# Design review: a minibinder against human BTBD19

The binder covered a surface of human BTB/POZ domain-containing protein 19 (BTBD19) made of an exposed strand, an adjoining hydrophobic patch, and helices bearing acidic and aromatic side chains.

Target sequence: MEPLGLVVHGKAEPFSAALRSLVNNPRYSDVCFVVGQERQEVFAHRCLLACRCNFFQRLLGTEPGPGVPSPVVLSTVPTEAFLAVLEFLYTNSVKLYRHSVLEVLTAAVEYGLEELRELCLQFVVKVLDVDLVCEALQVAVTFGLGQLQERCVAFIEAHSQEALRTRGFLELSAAALLPLLRSDKLCVDEAELVRAARSWARVGAAVLERPVAEVAAPVVKELRLALLAPAELSALEEQNRQEPLIPVEQIVEAWKCHALRRGDEARGAPCRRRRGTLPREHHRFLDLSFK

Starting binder, 81 residues: SKIVFIRIWAWRWSPERIIRYAWEEAREYAEEGYEVWIFIYGGTEEELRRIFEALKELLEKAGLKVRIEIKDGTIWIEARE

Modelled complex:
């Protein structure tokens, strides 16, 4: 039987401020991280890291003996994001900013910090805009964050033309681009979408040092070529001769749809107009009816 | 002991470049006494399996003690001398 007692509480702000003063403070520190491409030194305290984070408990392992702390190199995490993680671990709170939240989210996922991850996700959704959404989508696809992925896709569907023009769009992986191209709700004329896909593939080709056609191969079947006007399809053929993007067979199938004047072989996406796009004269011959 | 964390975004590099970079970094840091942890995120299942098989073979033939796993679209490598 425990004696009767009363739990009393000191003020939270002074307690938190004291712990915050230890973030990146060499005083009493027993571990030094070398962080980011600049290899910036960040001082930390093993007891706080290990008790607050199983990843760091495993990573740091046994307590150091007397002497110089062994370095821990975190070669690609940005310093600002790492400091935010430390602040959260030390004080159970952190100020999040739009410019760094995706990096903090990434670190939270990597370090298994579930509460920080959820707080970052809530913040990302609140600050989502045209210039952030593709990078957020990439993070969501990379780490399997299904709710964030759904929110990003929905945002892009509502702001399709603007989103396709961003640097973030050009830097998407094929895996992140596929959900967009599969969406009937992507409010973009198909000719414009083909041009966006070529721009995307050119950036990927430069980065991956591969031909445009190889970069585009995972995604090009989602382009609905039957929706192109005959003149647009002809222009695509000439562009494809100079810079191959789309397999000839896919272009041939689009011509067959036009020549037969119906979607006899239209199954699913290839003939279905994207919702919110204006119907065009040649769509009548494809017997298309989508909302 | 000394530890280095290396992160690689698989969609930003060809599989061949990923394999070379991860191989070179693991060797260089391990020779300096580091325990090397490499995380390779993203990429297609086929690309990740190709990278996994190549790196496992190269790192083991180099005489490093290697633990390598593929889980949830991520290759995880732990290597040391």
């Amino acid at each position: 039987m425990e004696p009767l007692g009363l739990v009393v509480h000191g003020k939270a702000e002074p307690f938190s401020a004291a712990l915050r003063s230890l973030v990146n403070n060499p005083r009493y520190s027993d571990v030094c991280f070398v962080v980011g491409q600049e290899r910036q030194e960040v001082f930390a305290h093993r007891c706080l890291l290990a008790c607050r984070c199983n990843f760091f408990q495993r990573l740091l392992g046994t307590e150091p003996g007397p002497g110089v702390p062994s370095p821990v190199v975190l070669s690609t995490v940005p310093t600002e994001a790492f400091l935010a993680v430390l602040e959260f671990l030390y004080t159970n709170s952190v100020k999040l900013y739009r410019h760094s939240v995706l990096e903090v989210l990434t670190a939270a996922v990597e370090y298994g910090l579930e509460e920080l991850r959820e707080l970052c996700l809530q913040f990302v959704v609140k600050v989502l805009d045209v210039d952030l959404v593709c990078e957020a989508l990439q993070v969501a696809v990379t780490f399997g964050l299904g709710q964030l992925q759904e929110r990003c896709v929905a945002f892009i569907e509502a702001h399709s033309q603007e989103a396709l023009r961003t640097r973030g769009f050009l830097e998407l992986s094929a895996a992140a681009l596929l959900p967009l191209l599969r969406s009937d709700k992507l409010c973009v004329d198909e000719a414009e979408l083909v041009r966006a896909a070529r721009s995307w593939a050119r950036v990927g080709a430069a980065v991956l040092e591969r031909p445009v056609a190889e970069v585009a191969a995972p995604v090009v079947k989602e382009l609905r070529l039957a929706l192109l006007a005959p003149a647009e399809l002809s222009a695509l053929e000439e562009q494809n001769r100079q810079e191959p993007l789309i397999p000839v067979e896919q272009i041939v199938e689009a011509w067959k749809c036009h020549a037969l004047r119906r979607g006899d072989e239209a199954r699913g996406a290839p003939c279905r107009r994207r919702r919110g796009t204006l119907p065009r004269e040649h769509h009548r011959f494809l017997d298309l009816s989508f909302k | 002991s000394k530890i280095v964390f290396i992160r690689i975004w698989a969609w930003r590099w060809s599989p061949e470049r990923i394999i070379r970079y991860a191989w070179e970094e693991a060797r260089e840091y391990a020779e300096e006494g580091y325990e090397v942890w490499i995380f390779i995120y993203g990429g297609t299942e086929e690309e990740l399996r190709r990278i996994f098989e190549a790196l496992k073979e190269l790192l083991e033939k180099a005489g490093l003690k290697v633990r390598i796993e593929i889980k949830d679209g991520t290759i995880w490598i732990e290597a040391r001398e």

The binder's first strand paired with target Val73 and Ser75, while its second strand reached target Arg58, Glu110 and Phe143. All structures and binding outcomes here are predictions, with no measurements behind them.

## 1. R7K, W13H and E78D

This variant was flagged for a large predicted affinity loss against the starting design. Binder Lys7 kept arginine's salt bridge to target Glu110, His13 only grazed the target, and position 78 stayed clear. Peripheral contacts shifted, but nothing clearly explained so large a drop. The starting design remained the current lead.

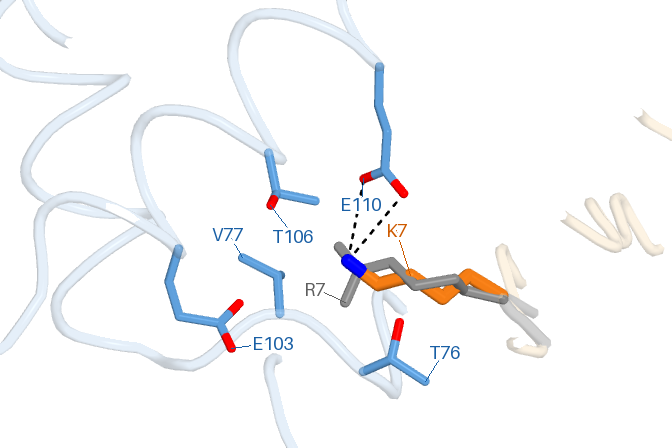
R7K near target Thr76, Glu103 and Glu110, with the old side chain gray, the new one orange and target residues blue. Each close-up shows one of several predicted models, with close polar atoms joined by dashes; the discussion ignores those that don't recur across predictions.

## 2. W13H and W37Y

Owing to these substitutions, the modelled complex strengthened. Binder Tyr37 gave up tryptophan's packing against target Arg58. His13 brushed target Val207 and Leu208, and neighboring binder Ser14 settled against Leu208. Better seating of that loop may have helped, though neither substitution was isolated. Both were carried forward.

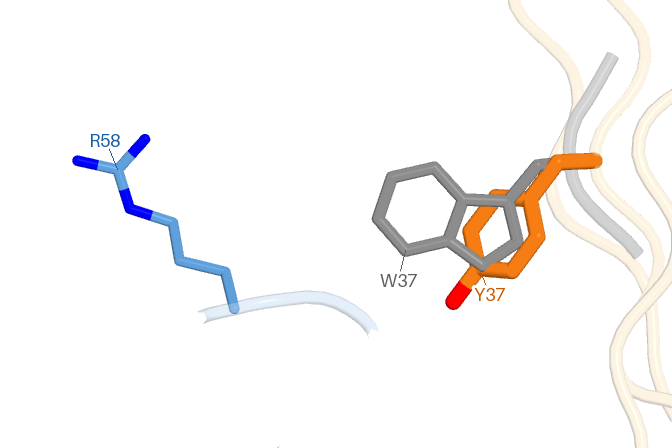
W37Y beside target Arg58.

## 3. Y21R, E35I and Y37W

These substitutions seemed to leave predicted affinity slightly lower. Binder Trp37 gained packing against target Phe55 and Leu59, Arg21 skimmed target Thr76, and Ile35 made no lasting contact. Lost packing at target Pro71 and Val72 may have offset the gains. The variant was dropped.

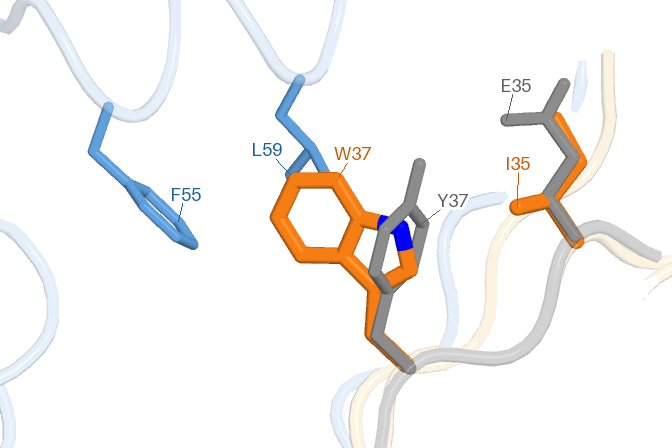
Y37W and E35I, with target Phe55 and Leu59.

## 4. R7K, W11N and E47Q

Predicted binding after these substitutions was sharply reduced, and no reliable pose emerged. In the current lead, which was retained, binder Arg7 bridged to target Glu103 and Glu110, Trp11 lay against target Gln138, Thr142 and Ser173, and Glu47 paired with target Arg210. Shrinking the aromatic and disturbing the charge pairs could each have hurt.

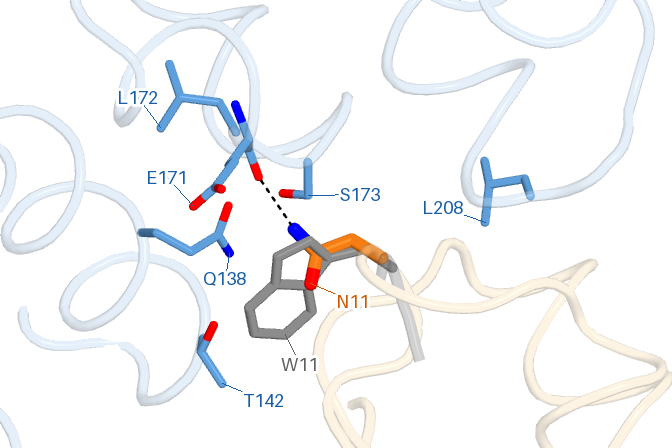
W11N among target Gln138, Thr142, Glu171 and Ser173.

## 5. I3L, Y37W and E47L

With the current lead as baseline, this variant slightly lowered computed affinity and was set aside. Binder Leu3 kept isoleucine's packing but lost the backbone hydrogen bond to target Pro71. Uncharged Leu47 forfeited the salt bridge to target Arg210, and Trp37 found no stable contact to compensate.

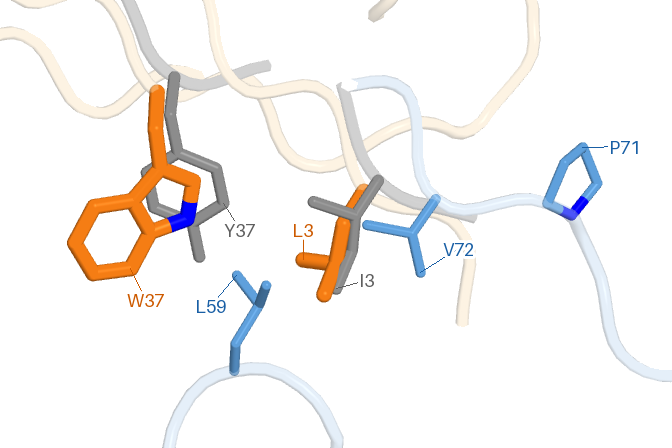
I3L and Y37W, with target Leu59, Pro71 and Val72.

## 6. Y37W, Y41R and T44S

This set was flagged for a predicted affinity loss and was not kept. On the binder's second strand, Arg41 replaced tyrosine's hydrogen bond to target Glu110 with a salt bridge and lost contact with target Thr142. Binder Arg7 also lost its bridge to target Glu103, suggesting that the added charge disturbed it. Trp37 reached target Leu59, while Ser44 stayed off the interface.

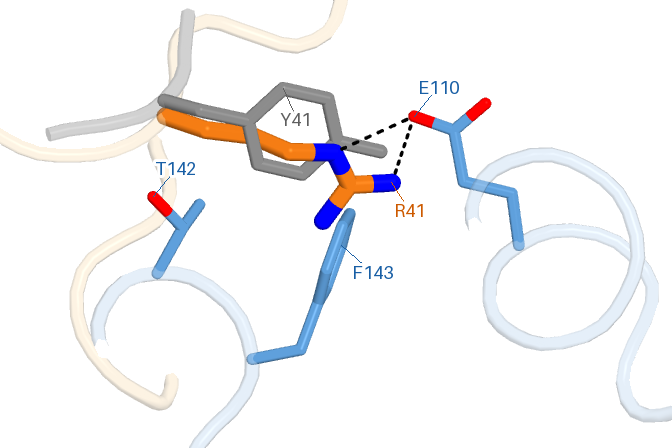
Y41R beside target Glu110, Thr142 and Phe143.

## 7. R12K, E35Y and Y37W

With these substitutions the modelled complex weakened, so the current lead stood. Binder Trp37 covered target Phe55, Arg58 and Leu59, while Lys12 and Tyr35 made only glancing contacts. Possible costs included binder Phe5 leaving target Phe55, a lost backbone bond to target Pro71, and repulsion between binder Arg67 and target Arg58.

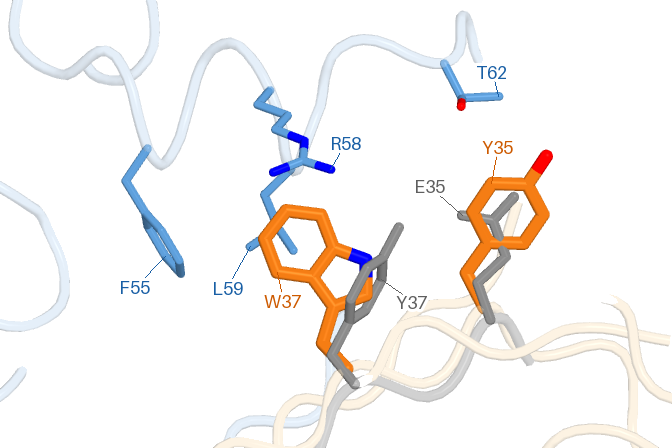
Y37W and E35Y, with target Phe55, Arg58, Leu59 and Thr62.

## 8. F39W, F52L, R67E, I68V and W76Y

Together these appeared to leave predicted affinity slightly higher. The larger ring of binder Trp39 reached target Phe55 and Glu110, where phenylalanine had made no lasting contact. The other substitutions lay off the interface, making Trp39 a plausible but unproven source of the gain. All five were carried forward.

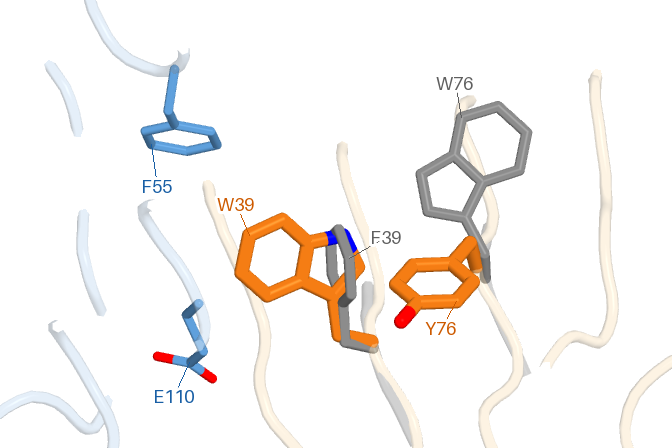
F39W and W76Y, with target Phe55 and Glu110.

## 9. K65E, E67T and E69R

Computed binding after these substitutions was essentially unchanged. All lay on the binder's third strand, without stable target contact before or after, which probably explains why rearranging their charges mattered little. They were not kept.

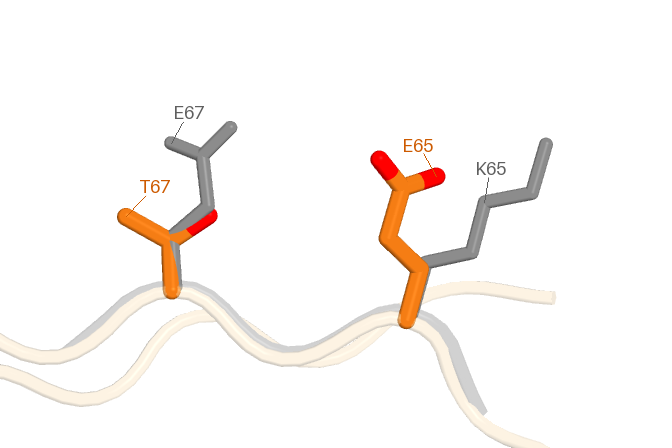
K65E and E67T, with no target residue near enough to draw.

## 10. R12K

Relative to the current lead, R12K kept predicted affinity at about baseline. Lysine preserved the charge in this binder loop and, like arginine, only brushed target Val207. Arg12 stayed.

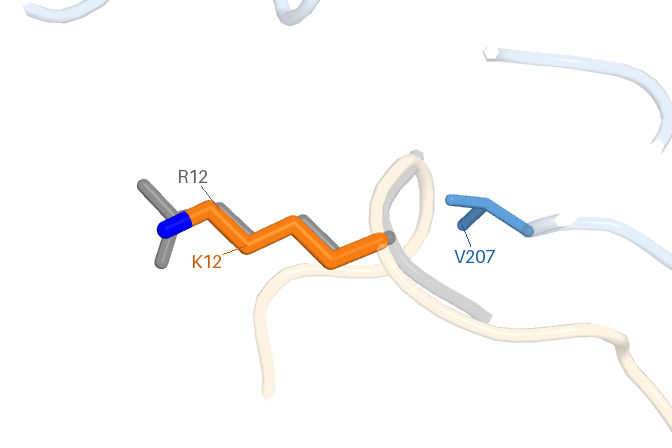
R12K beside target Val207.

## 11. R12K, Y21W and R50E

This variant was flagged as probably neutral for predicted affinity. Binder Lys12 again grazed target Val207, and helical positions 21 and 50 remained out of contact. Target Arg210 traded a salt bridge with binder Glu47 for packing with binder Pro15, perhaps an even exchange. The current lead was unchanged.

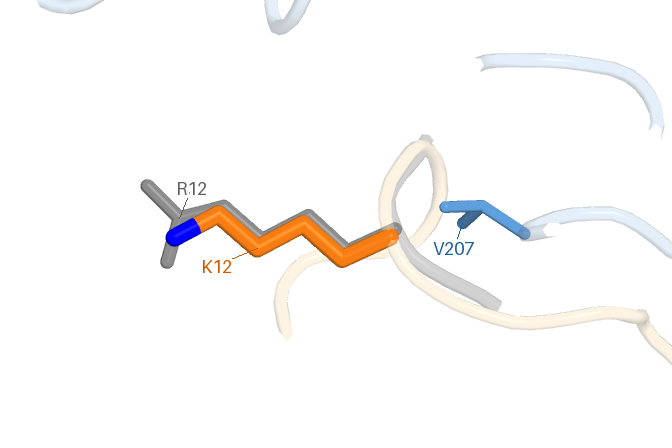
R12K in this variant, near target Val207.

## 12. K2T, Y37W, W39R and T44S

Owing to this combination, the modelled complex strengthened slightly, and all four substitutions were adopted. Binder Thr2 lay against target Ser70 and Val72, whereas lysine had met Pro71. Binder Arg39 exchanged tryptophan's packing for a hydrogen bond to the backbone of target Glu110, Trp37 covered target Phe55, Arg58 and Leu59, and Ser44 stayed clear. Trp37 had also appeared in weaker variants, so its value probably depended on its neighbors.

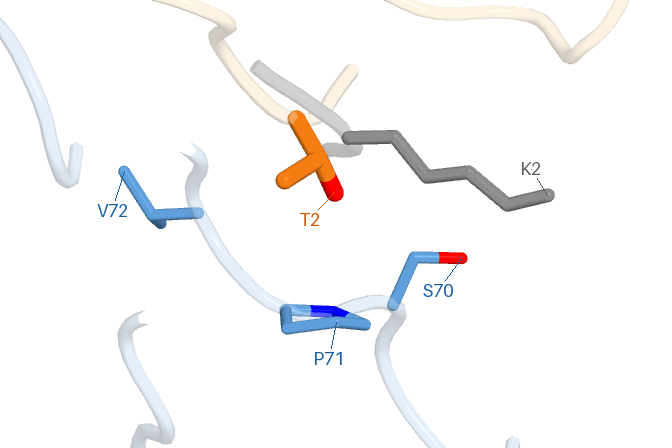
K2T beside target Ser70, Pro71 and Val72.

## 13. V4L and Y34I

This pair seemed to leave predicted affinity lower and was discarded. Binder Leu4 still rested on target Val73. Ile34, however, lost both tyrosine's packing on Val73 and its hydrogen bond to the backbone of target Pro71. The shorter side chain, lacking a hydroxyl, was the likelier cause.

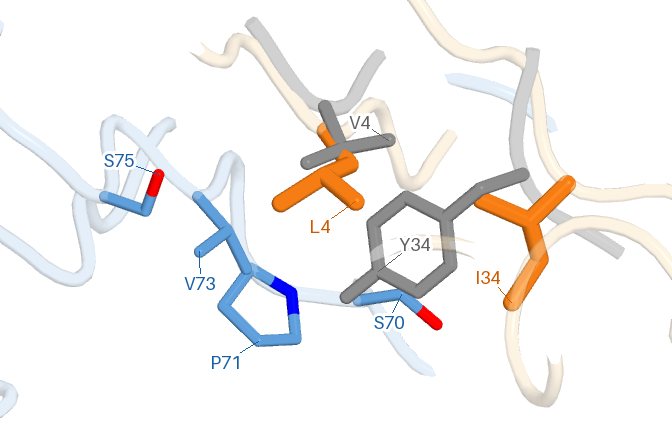
Y34I and V4L, with target Ser70, Pro71, Val73 and Ser75.

## 14. R12M and Y41R

Predicted binding after these substitutions was greatly reduced, and neither was kept. Binder Met12 gained packing against target Glu171 and Val207. Arg41 formed a salt bridge with target Glu110, but binder Arg7 lost its own. As in variant 6, the arginines may have competed for the acidic patch, although Y41R was never tested alone.

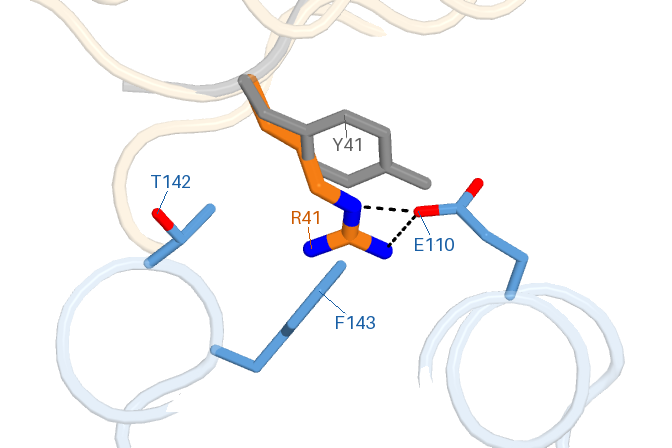
Y41R against target Glu110, Thr142 and Phe143.

## 15. T2K and S44T

Against the current lead, these reversions slightly lowered computed affinity and were not adopted. Binder Lys2 returned to target Pro71, leaving Ser70 and Val72, and binder Tyr34 lost its hydrogen bond to Pro71. Position 44 remained out of contact, so position 2 more likely made the difference.

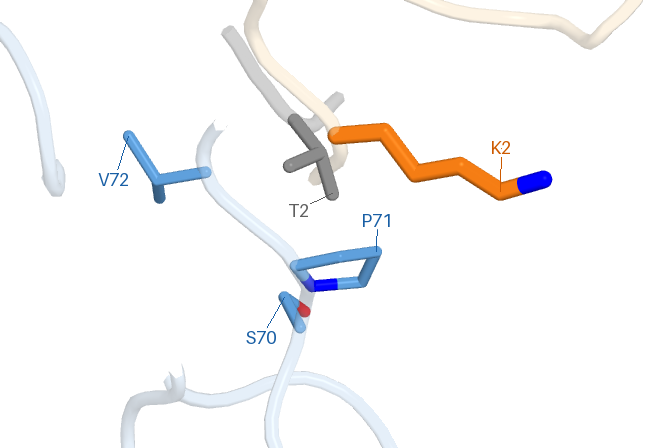
T2K beside target Ser70, Pro71 and Val72.

## What BTBD19 wants from a binder

Variant 12 was the best design overall, with far better predicted binding than the start.

Final sequence: STIVFIRIWAWRHSPERIIRYAWEEAREYAEEGYEVWIRIYGGSEEELRRILEALKELLEKAGLKVEVEIKDGTIYIEARE

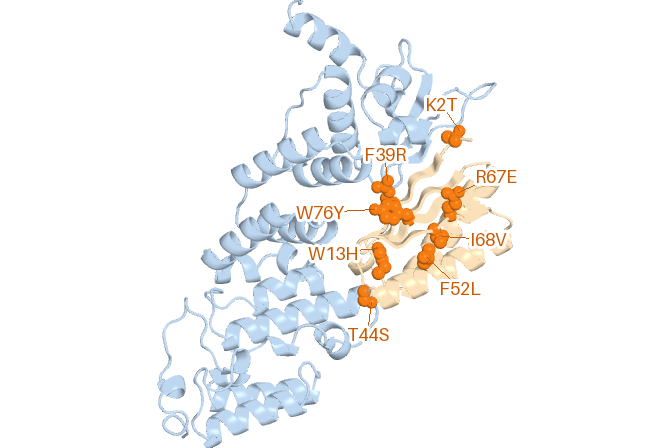
The final complex, with the target pale blue, the binder pale orange and side chains that differ from the start as orange spheres.

The predictions favored a first strand paired with target Val73 and Ser75 and carrying hydrophobic side chains at binder positions 3 to 5. Small, polar Thr2 and the ring and hydroxyl of Tyr34 appeared to support that pairing.

At the target's acidic patch, they favored binder Arg7 bridging Glu103 and Glu110, with neutral, aromatic Tyr41 alongside. Binder Trp9 and Trp11 supplied broad rings around target Thr142. Binder positions 37 and 39 seemed best chosen together, with tryptophan at one covering target Phe55, while the third strand tolerated charge changes.

The predictions disfavored variants carrying lysine at binder position 7, asparagine at 11, isoleucine at 34 or arginine at 41, though each was seen only alongside other substitutions.